The target is a cysteine desulfurase from Spirochaetota.

Target sequence: MQTTGYFDHAATTFPSAKALERYRAVALEYWANPSTKYPEGQKSHAYLEAMRASIAKSLNVRPNHIIFTGGATEANDIVFQSLLLRLSPGEVIISGIEHSSIIQQQRALEQAGWKIIMLRAPRGFVNPEDLRKALTPKTRLVSIMSLNNAIGTLQEIPALVRIVREFEKTTGRAIHFHTDATQQLGKLPIDLLSWDVDSASFGAHKFHGPKGVGFLYNTSEGIENLSKGGGQEGGLRGGTENLAGIASMEAALVEALANRKRVTEHVARLNDLFRQTLESHATILTPKEHSSRYIITVSTALPAEVMVRMLIERGFSVSAGSACSSNARAKGVRILEMMEIAPEHRGGAIRISFSDSNTEEETVSLARAINTIAKESP

Starting minibinder: VDFDNLTPIEAAAFALLRRLRAAPPEEQAPFRDRIFEALERLKAEGDIDSYYYLRDGYRRILAAKDR

Folding the sequences together gives this model.
């Protein structure tokens, strides 16, 4: 599959041929509602559970930990909105660099009496001591994304979880640790068992699966979904299951994991080549260490939306850093402020993101286009 | 809990969790230490089913306490 000039793979990927083939085949063969007792439904149900088991095996977790959703946003919603059912509000700690699907949870929770503590993330990294200082006996949820979509930084999730688990020993009370791992699955190693998180969210369209499907990894019995249904997904996500989409997601995941090392080596070469070709009129914001090779965010003197439009005219598609997952420029600049990025670099940030379909030639061409635009603009 | 469906290792984990739940707070630390040692052993052995049975059971005990 060719994506000539497309460098916005952190926003979405096109589905793989194997994922599309699986979608069609399953839609035709397993069309009956999995919840019914007649043979067609029992066949669909058995296949659904086989898909759950396969995904669980790929992640080295239990099948009952996998909750299918309409995407990572719904997975995040299940976790955060469950707090609205609590009779006694408490405290929630989030990183200040979370995806908008988590940042936007604040208003409803605060109106319900919850206190939200937002951690700064200098250069894209949560300071473990800031997490430790923010914990109180009222803390019920900590949510820190594993790989940041705006700048590509990778948190040491096991270390952050250990801080929370040590605090739990002093209070004798559980704290739910959630991680949005949407950017990491299929690209960098994930070890949910060793991470010891209570939940994690994923979306298939980030690893060449279809849009509109994802899953929540959840080990906690304390999660309850506001949107009740007919008992699907153990009562955590209602509605008739999207079996063709789930099967397509499973095919994409298996393929992505099988190719992960080869694709990562290719993308690492693209990353190095981009960094080597880029000139001093652009400042690389993504750290060289402890970051995804799949994401590079750079800043120039031009407003990000101007650079993006000028790159479109040259056949390149990238994201403005200020609007990585939303159209709100102010929200994107605020995320870079939470990273303590220098003020002069916040307005001109653009995100470049790679996949297997990118070539070295077009990567050099993109970097040269950025150089030319940045030099010719005061 | 369905005792007829537990593996021998899951039955041992259930017994350990039951002892933790019954212990007074001042006696709970040794049981937590035993649980954490067992979790590390099960993880090293690759027995994820028993690992999660014990881990999830332990976390359920913590979550049930509304102190």
């Amino acid at each position: 599959m060719q994506t000539t000039g497309y460098f916005d793979h952190a926003a979405t990927t096109f589905p793989s041929a194997k994922a599309l083939e699986r979608y069609r085949a399953v839609a035709l063969e397993y069309w009956a509602n999995p919840s019914t007792k007649y043979p067609e439904g029992q066949k669909s149900h058995a296949y659904l559970e086989a898909m759950r088991a396969s995904i669980a095996k790929s992640l080295n977790v239990r099948p009952n930990h996998i909750i299918f959703t309409g995407g990572a946003t719904e997975a995040n919603d299940i976790v955060f909105q469950s707090l609205l059912l609590r009779l006694s509000p408490g405290e929630v700690i989030i990183s200040g660099i979370e995806h908008s699907s988590i940042i936007q949870q604040q208003r409803a929770l605060e109106q319900a009496g919850w206190k939200i503590i937002m951690l700064r993330a200098p250069r894209g990294f949560v300071n473990p001591e800031d997490l430790r200082k923010a914990l109180t006996p009222k803390t019920r949820l900590v949510s820190i994304m594993s790989l940041n979509n705006a700048i590509g930084t990778l948190q040491e999730i096991p270390a952050l979880v250990r801080i929370v688990r040590e605090f739990e020993k002093t209070t004798g009370r559980a704290i739910h640790f959630h991680t949005d791992a949407t950017q990491q699955l299929g690209k960098l190693p994930i070890d949910l068992l060793s991470w010891d998180v209570d939940s994690a969210s994923f979306g298939a369209h980030k690893f060449h699966g279809p849009k509109g499907v994802g899953f929540l990894y959840n080990t906690s019995e304390g999660i309850e979904n506001l949107s009740k249904g007919g008992g699907q997904e153990g009562g955590l996500r209602g509605g008739t299951e999207n079996l063709a989409g789930i099967a397509s997601m499973e095919a994409a995941l298996v393929e992505a994991l099988a190719n992960r090392k080869r694709v990562t080596e290719h993308v690492a070469r693209l990353n190095d080549l981009f960094r080597q070709t880029l000139e001093s009129h652009a400042t690389i914001l993504t750290p060289k260490e402890h970051s995804s090779r799949y994401i590079i965010t750079v800043s120039t003197a031009l407003p990000a939306e101007v650079m993006v439009r000028m790159l479109i005219e040259r056949g390149f598609s990238v994201s403005a850093g200020s609007a990585c997952s939303s159209n709100a420029r102010a929200k994107g600049v605020r995320i870079l402020e939470m990273m303590e990025i220098a003020p002069e670099h916040r307005g001109g940030a653009i995100r470049i993101s790679f996949s297997d379909s990118n070539t070295e030639e077009e990567t050099v061409s993109l970097a040269r286009a950025i150089n030319t635009i940045a030099k010719e603009s005061p | 809990v369905d005792f007829d469906n537990l593996t021998p290792i899951e039955a041992a984990a259930f017994a350990l969790l039951r002892r933790l739940r019954a212990a007074p707070p001042e006696e709970q630390a040794p049981f937590r230490d035993r649980i954490f040692e067992a979790l590390e052993r099960l993880k090293a052995e690759g027995d994820i089913d028993s690992y999660y049975y014990l881990r999830d059971g332990y976390r359920r005990i913590l979550a049930a306490k509304d102190r």

All structures and effects described here were predicted by computation and judged at the binding interface, not measured.

## Design 1: Positions 19, 43 and 51

The first design combined Arg19→Glu, Lys43→Arg and Tyr51→Trp. Arg19, in the binder's first helix, had no lasting contact with the target, while Lys43 in the second helix and Tyr51 in the third both rested against target Leu193. The prediction classed the combination as affinity-enhancing, and it became the current lead.

Arg43 formed a salt bridge with target Asp196 and touched Ser194, despite lying near the positive Arg162. Trp51 covered both Leu193 and Asp196, while Glu19 made no steady contact. Elsewhere, binder Arg32 gained a hold on target Lys169 and Gly172, and contacts with Asn60 and Val61 disappeared. The new charge pair and broader ring plausibly helped, though neither was tested alone.

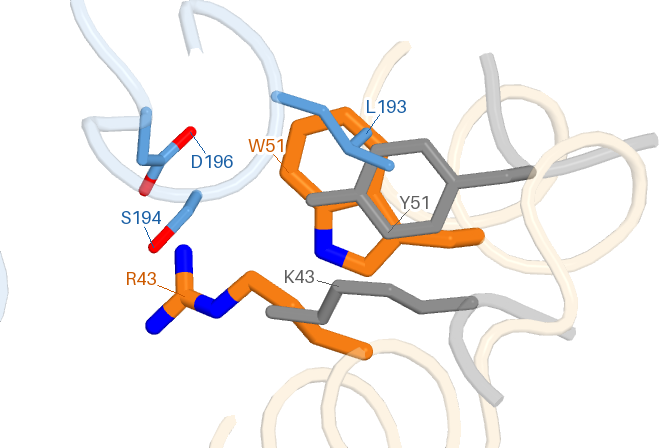
Lys43→Arg and Tyr51→Trp, with old side chains in gray, new ones in orange, and target Leu193, Ser194 and Asp196 in blue. Dashes in these pictures mark polar contacts in a single prediction; the text follows the consensus of the predictions, so the two can differ.

## Design 2: Position 40

Glu40→Asp shortened a second-helix side chain that formed a salt bridge with target Arg162. With this replacement, the target was predicted to find the binder an essentially unchanged partner, and the current lead stayed.

Asp40 made the same salt bridge, suggesting that either acid could reach the long, flexible arginine.

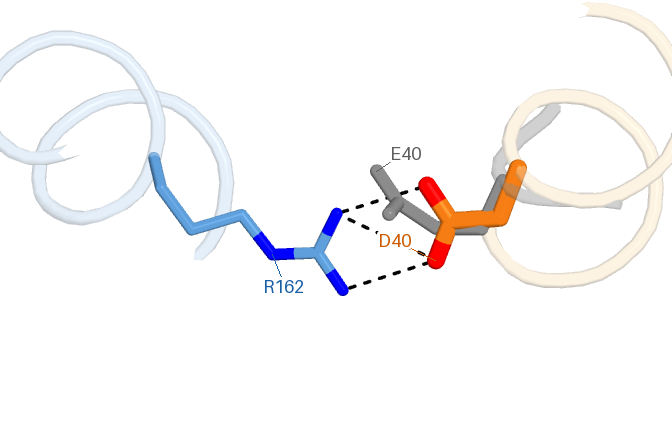
Glu40→Asp beside target Arg162.

## Design 3: Positions 55 and 62

Arg55→His and Leu62→Asp both altered the third helix. Arg55, though close to target Arg165, formed salt bridges with Asp196 and Asp198 and hydrogen bonds with Thr219 and the Val197 backbone. Leu62 lay against target Glu168, Gly172, Arg173 and Ala174. Versus the current lead, this variant was predicted to be a far weaker binder, and it was dropped.

No reliable binding arrangement emerged. Histidine is shorter than arginine and mostly uncharged, while aspartate put a negative charge where a hydrophobic side chain had met Glu168. Either could have caused the loss.

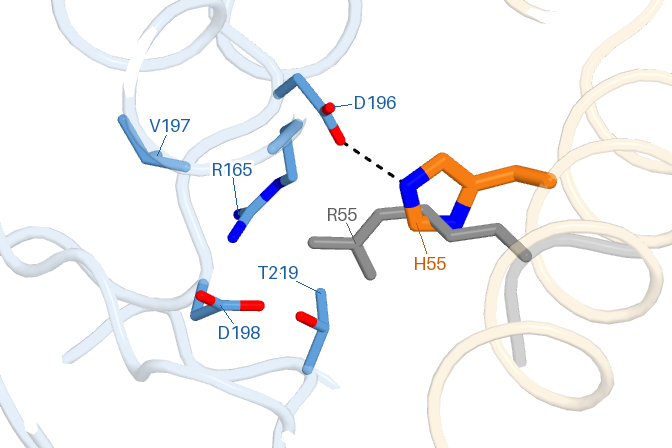
Arg55→His with target Arg165, Asp196, Val197, Asp198 and Thr219.

## Design 4: Positions 16, 36 and 43

Next came Leu16→Val, Phe36→Arg and Arg43→Lys. Leu16 had no steady target contact, Phe36 nestled against Arg162, Arg165, Glu166 and Lys169 on a target helix, and Arg43 paired with Asp196. In the model, the variant engaged the target much less strongly than the current lead did, so none of these replacements was kept.

Arg36 still touched Arg165 and Lys169 and paired with Asp196, but lost Arg162 and Glu166. Lys43 returned to Leu193, and Val16 remained off the interface. An aromatic ring may suit the long stems of these mostly positive target residues better than another positive charge, although the other replacements could share responsibility.

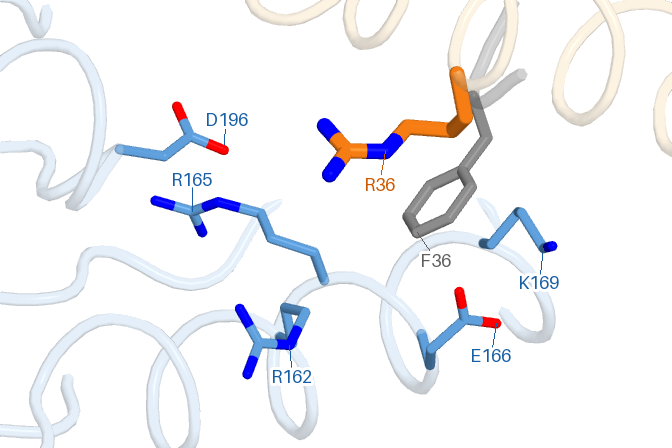
Phe36→Arg among target Arg162, Arg165, Glu166, Lys169 and Asp196.

## Design 5: Positions 49 and 55

This design paired Asp49→Ala with Arg55→Thr. In the current lead, Asp49 only grazed target Arg62, whereas Arg55 held its network around Asp196 and Asp198. The predicted classification was strongly affinity-reducing, and the pair was discarded.

The model could not place the binder with confidence. Threonine has neither arginine's charge nor its reach, so losing that network was the likelier cause, though it was not isolated.

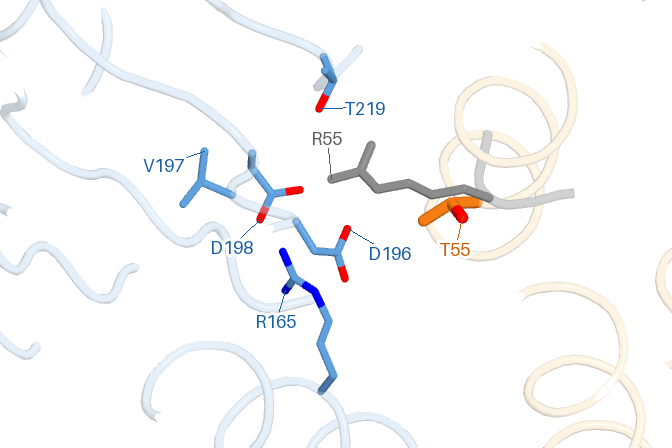
Arg55→Thr, overlaid on the earlier design's pose, with target Arg165, Asp196, Val197, Asp198 and Thr219.

## Design 6: Position 66

Asp66→Glu lengthened an acid near the binder's C-terminus that formed salt bridges with target Arg140 and Arg173. The target was expected to hold this variant about as tightly as the current lead, which remained in place.

Glu66 kept Arg140 and exchanged Arg173 for Arg86, while binder Trp51 lost touch with Leu193. With several target arginines nearby, an acid of either length could apparently find partners.

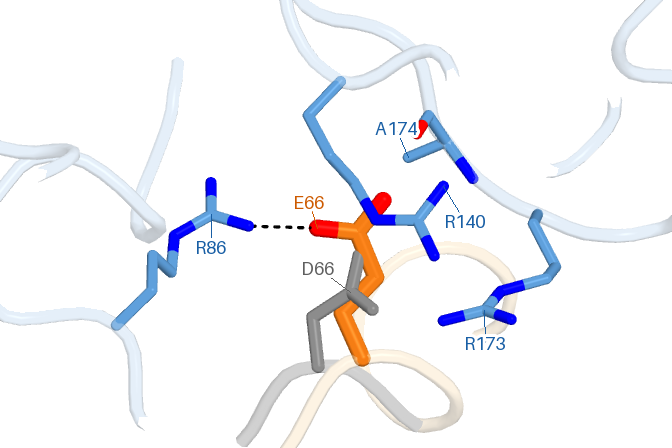
Asp66→Glu near target Arg86, Arg140, Arg173 and Ala174.

## Design 7: Positions 63 and 65

Ala63→Arg and Lys65→Asn changed the end of the third helix, where Ala63 just brushed target Ala174 and Lys65 leaned on Arg173. The prediction made this variant the stronger binder, and it took over as the current lead.

Arg63 reached target Glu221 to form a salt bridge, and Asn65 hydrogen-bonded to the Gly172 backbone, although binder Asp66 lost its bridge to Arg173. Adding a positive charge beside a glutamate and removing one beside an arginine could both have helped.

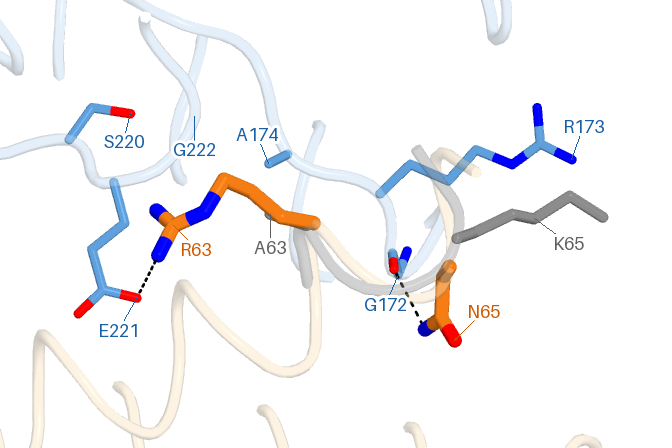
Ala63→Arg and Lys65→Asn with target Gly172, Arg173, Ala174 and Ser220 through Gly222.

## Design 8: Positions 32 and 49

The replacements here were Arg32→Glu and Asp49→Glu. Arg32, in the second helix, touched target Lys169 and Gly172 and hydrogen-bonded to the Lys169 backbone. Asp49 now formed a salt bridge with target Arg62. The modelled variant engaged the target far less strongly than the current lead, and it was set aside.

Glu49 preserved its salt bridge. Glu32 still touched Lys169 but lost the hydrogen bond and Gly172. Binder Asn65 also lost its bond to Gly172, while a few contacts appeared elsewhere. Position 32 looked the likelier cause, since a charged glutamate cannot donate a hydrogen bond to a backbone carbonyl.

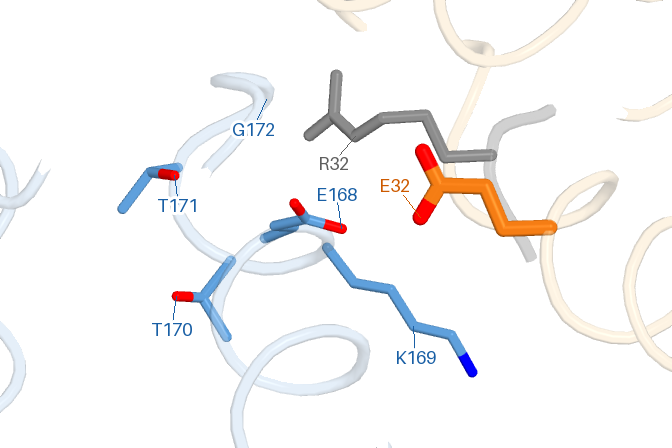
Arg32→Glu beside the target stretch from Glu168 to Gly172.

## Design 9: Position 61

Ile61→Val trimmed a third-helix residue that had no persistent contact with the target. The replacement was computed to be affinity-enhancing, and the variant became the current lead.

Val61 made no steady target contact either, so the contacts did not explain the gain.

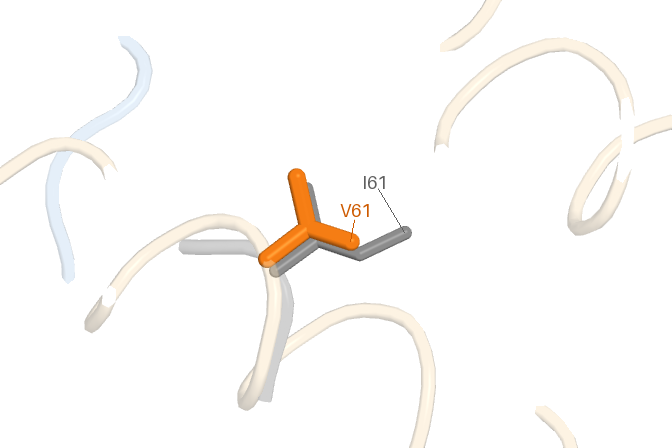
Ile61→Val, with no target residue close enough to draw.

## Design 10: Positions 9 and 48

Ile9→Leu altered a first-helix residue away from the interface, and Ile48→Thr a third-helix residue resting on target Leu193. The target was predicted to find this variant neither a tighter nor a looser partner, leaving the current lead in place.

Leu9 stayed off the interface, and Thr48 still touched Leu193. Threonine's branched shape and methyl group were perhaps enough for that contact.

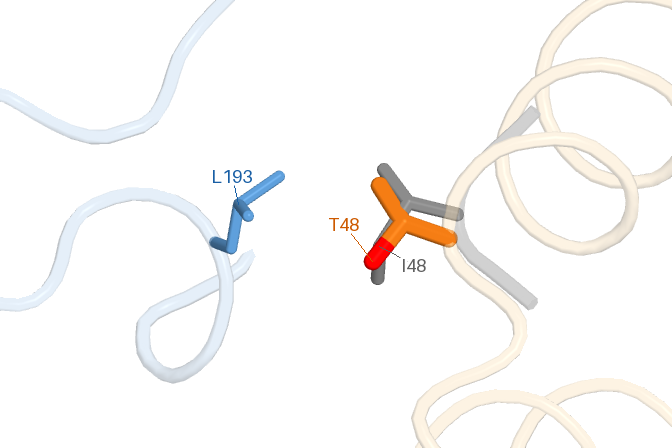
Ile48→Thr next to target Leu193.

## Design 11: Position 32

Arg32→Glu returned, this time alone. In the current lead, Arg32 hydrogen-bonded to the backbones of target Lys169 and Thr170 and lay against Lys169 and Gly172. By prediction, the variant was much the weaker binder, and it was not kept.

No dependable pose was found, and this time the loss belonged to position 32 alone. Target Lys169 might seem to invite an acid, but it sits at the end of a helix, where exposed backbone carbonyls favor a positive hydrogen-bond donor. Arginine was probably capping that helix end.

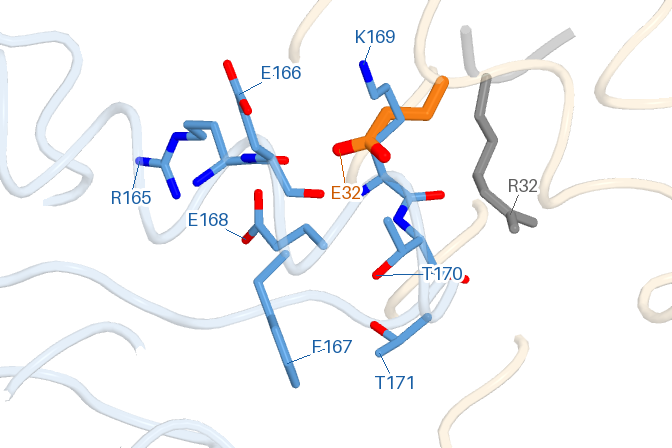
Arg32→Glu, overlaid on the earlier design's pose, with target Arg165 through Thr171.

## Design 12: Positions 55, 62 and 66

Arg55→Lys, Leu62→Ile and Asp66→Glu each preserved side-chain character. Arg55 held its usual network, Leu62 touched target Glu168 and Gly172 through Ala174, and Asp66 now paired with Arg86, Arg140 and Arg173. The variant was modelled as engaging the target less strongly than the current lead, which was retained.

Lys55 kept the salt bridges to Asp196 and Asp198 but lost the hydrogen bonds to Val197 and Thr219. Ile62 lost Glu168, and Glu66 gave up its salt bridges, instead touching Arg173 and bonding to the Ala174 backbone. The milder decline than with histidine or threonine at position 55 suggested that charge did part of arginine's job, though the accompanying replacements blurred that comparison.

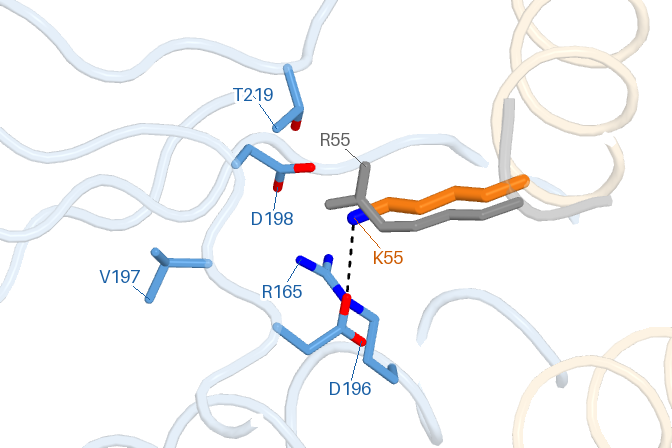
Arg55→Lys with target Arg165, Asp196, Val197, Asp198 and Thr219.

## Design 13: Positions 32 and 60

This design joined Arg32→Asp to Arg60→Pro. Arg32 bonded to the target backbone at Lys169 and Thr170, and Arg60, in the third helix, paired with target Glu221. The prediction classed the pair as sharply affinity-reducing, and it was dropped.

The binder had no convincing docked position. Aspartate presumably shared glutamate's mismatch at position 32, while proline removed a positive charge and may have disrupted the helix.

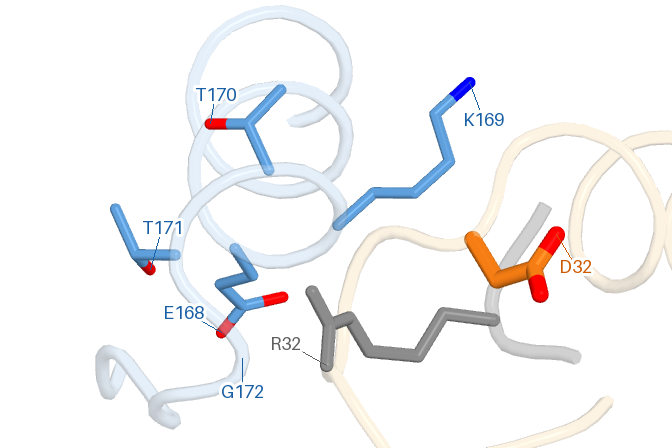
Arg32→Asp, overlaid on the earlier design's pose, with target Glu168 through Gly172.

## Design 14: Position 23

Ala23→Leu enlarged a binder loop residue with no regular target contact. The target was expected to find the variant an equally tight partner, so the current lead stood.

Leu23 also stayed clear of the target, which probably explained the indifference.

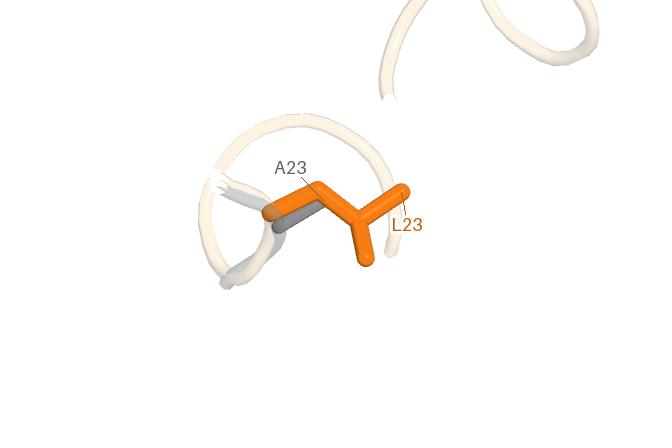
Ala23→Leu, with no target residue near enough to draw.

## What the target wants

The best overall was design 9, carrying Arg19→Glu, Lys43→Arg, Tyr51→Trp, Ile61→Val, Ala63→Arg and Lys65→Asn. It was predicted to bind far better than the starting design, with a confidently modelled interface.

Final sequence: VDFDNLTPIEAAAFALLRELRAAPPEEQAPFRDRIFEALERLRAEGDIDSWYYLRDGYRRVLRANDR

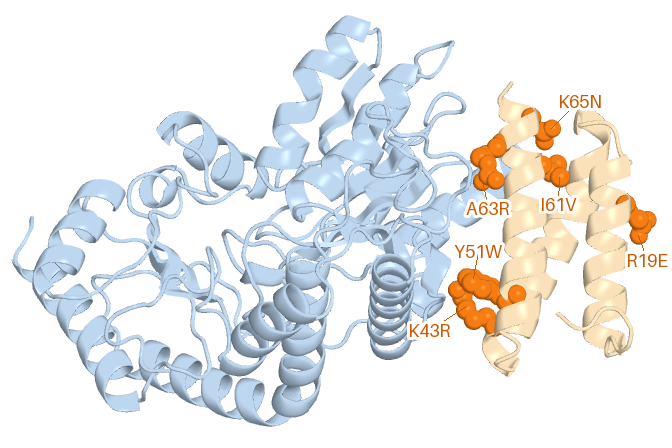
The final complex, with the target in pale blue, the binder in pale orange and side chains that differ from the start as orange spheres.

The predictions favor an interface built on the binder's second and third helices. Arg32, donating hydrogen bonds to the target backbone at Lys169 and Thr170, has the most direct support. Arg55 appears to supply both charge and hydrogen bonds around target Asp196 and Asp198, although it was never replaced alone. Binder Arg59, never varied, pairs with target Glu168 and Asp198, while Arg60 and Arg63 meet Glu221.

Around these arginines, the favored design places Phe36 against the target helix bearing Arg162 and Lys169, Trp51 and Tyr52 against Leu193, and Leu62 along the Gly172 to Ala174 loop. Arg43 and Asn65 bond to the target backbone, and acids at binder positions 33, 40, 49 and 66 face positive target residues. Glutamate and aspartate were interchangeable in single replacements at 40 and 66, and position 48 tolerated threonine.

The predictions argue most clearly against an acid at binder position 32. On the evidence of combined replacements, they also discourage giving up arginine at 55 and introducing charge at 36 or 62, or proline at 60.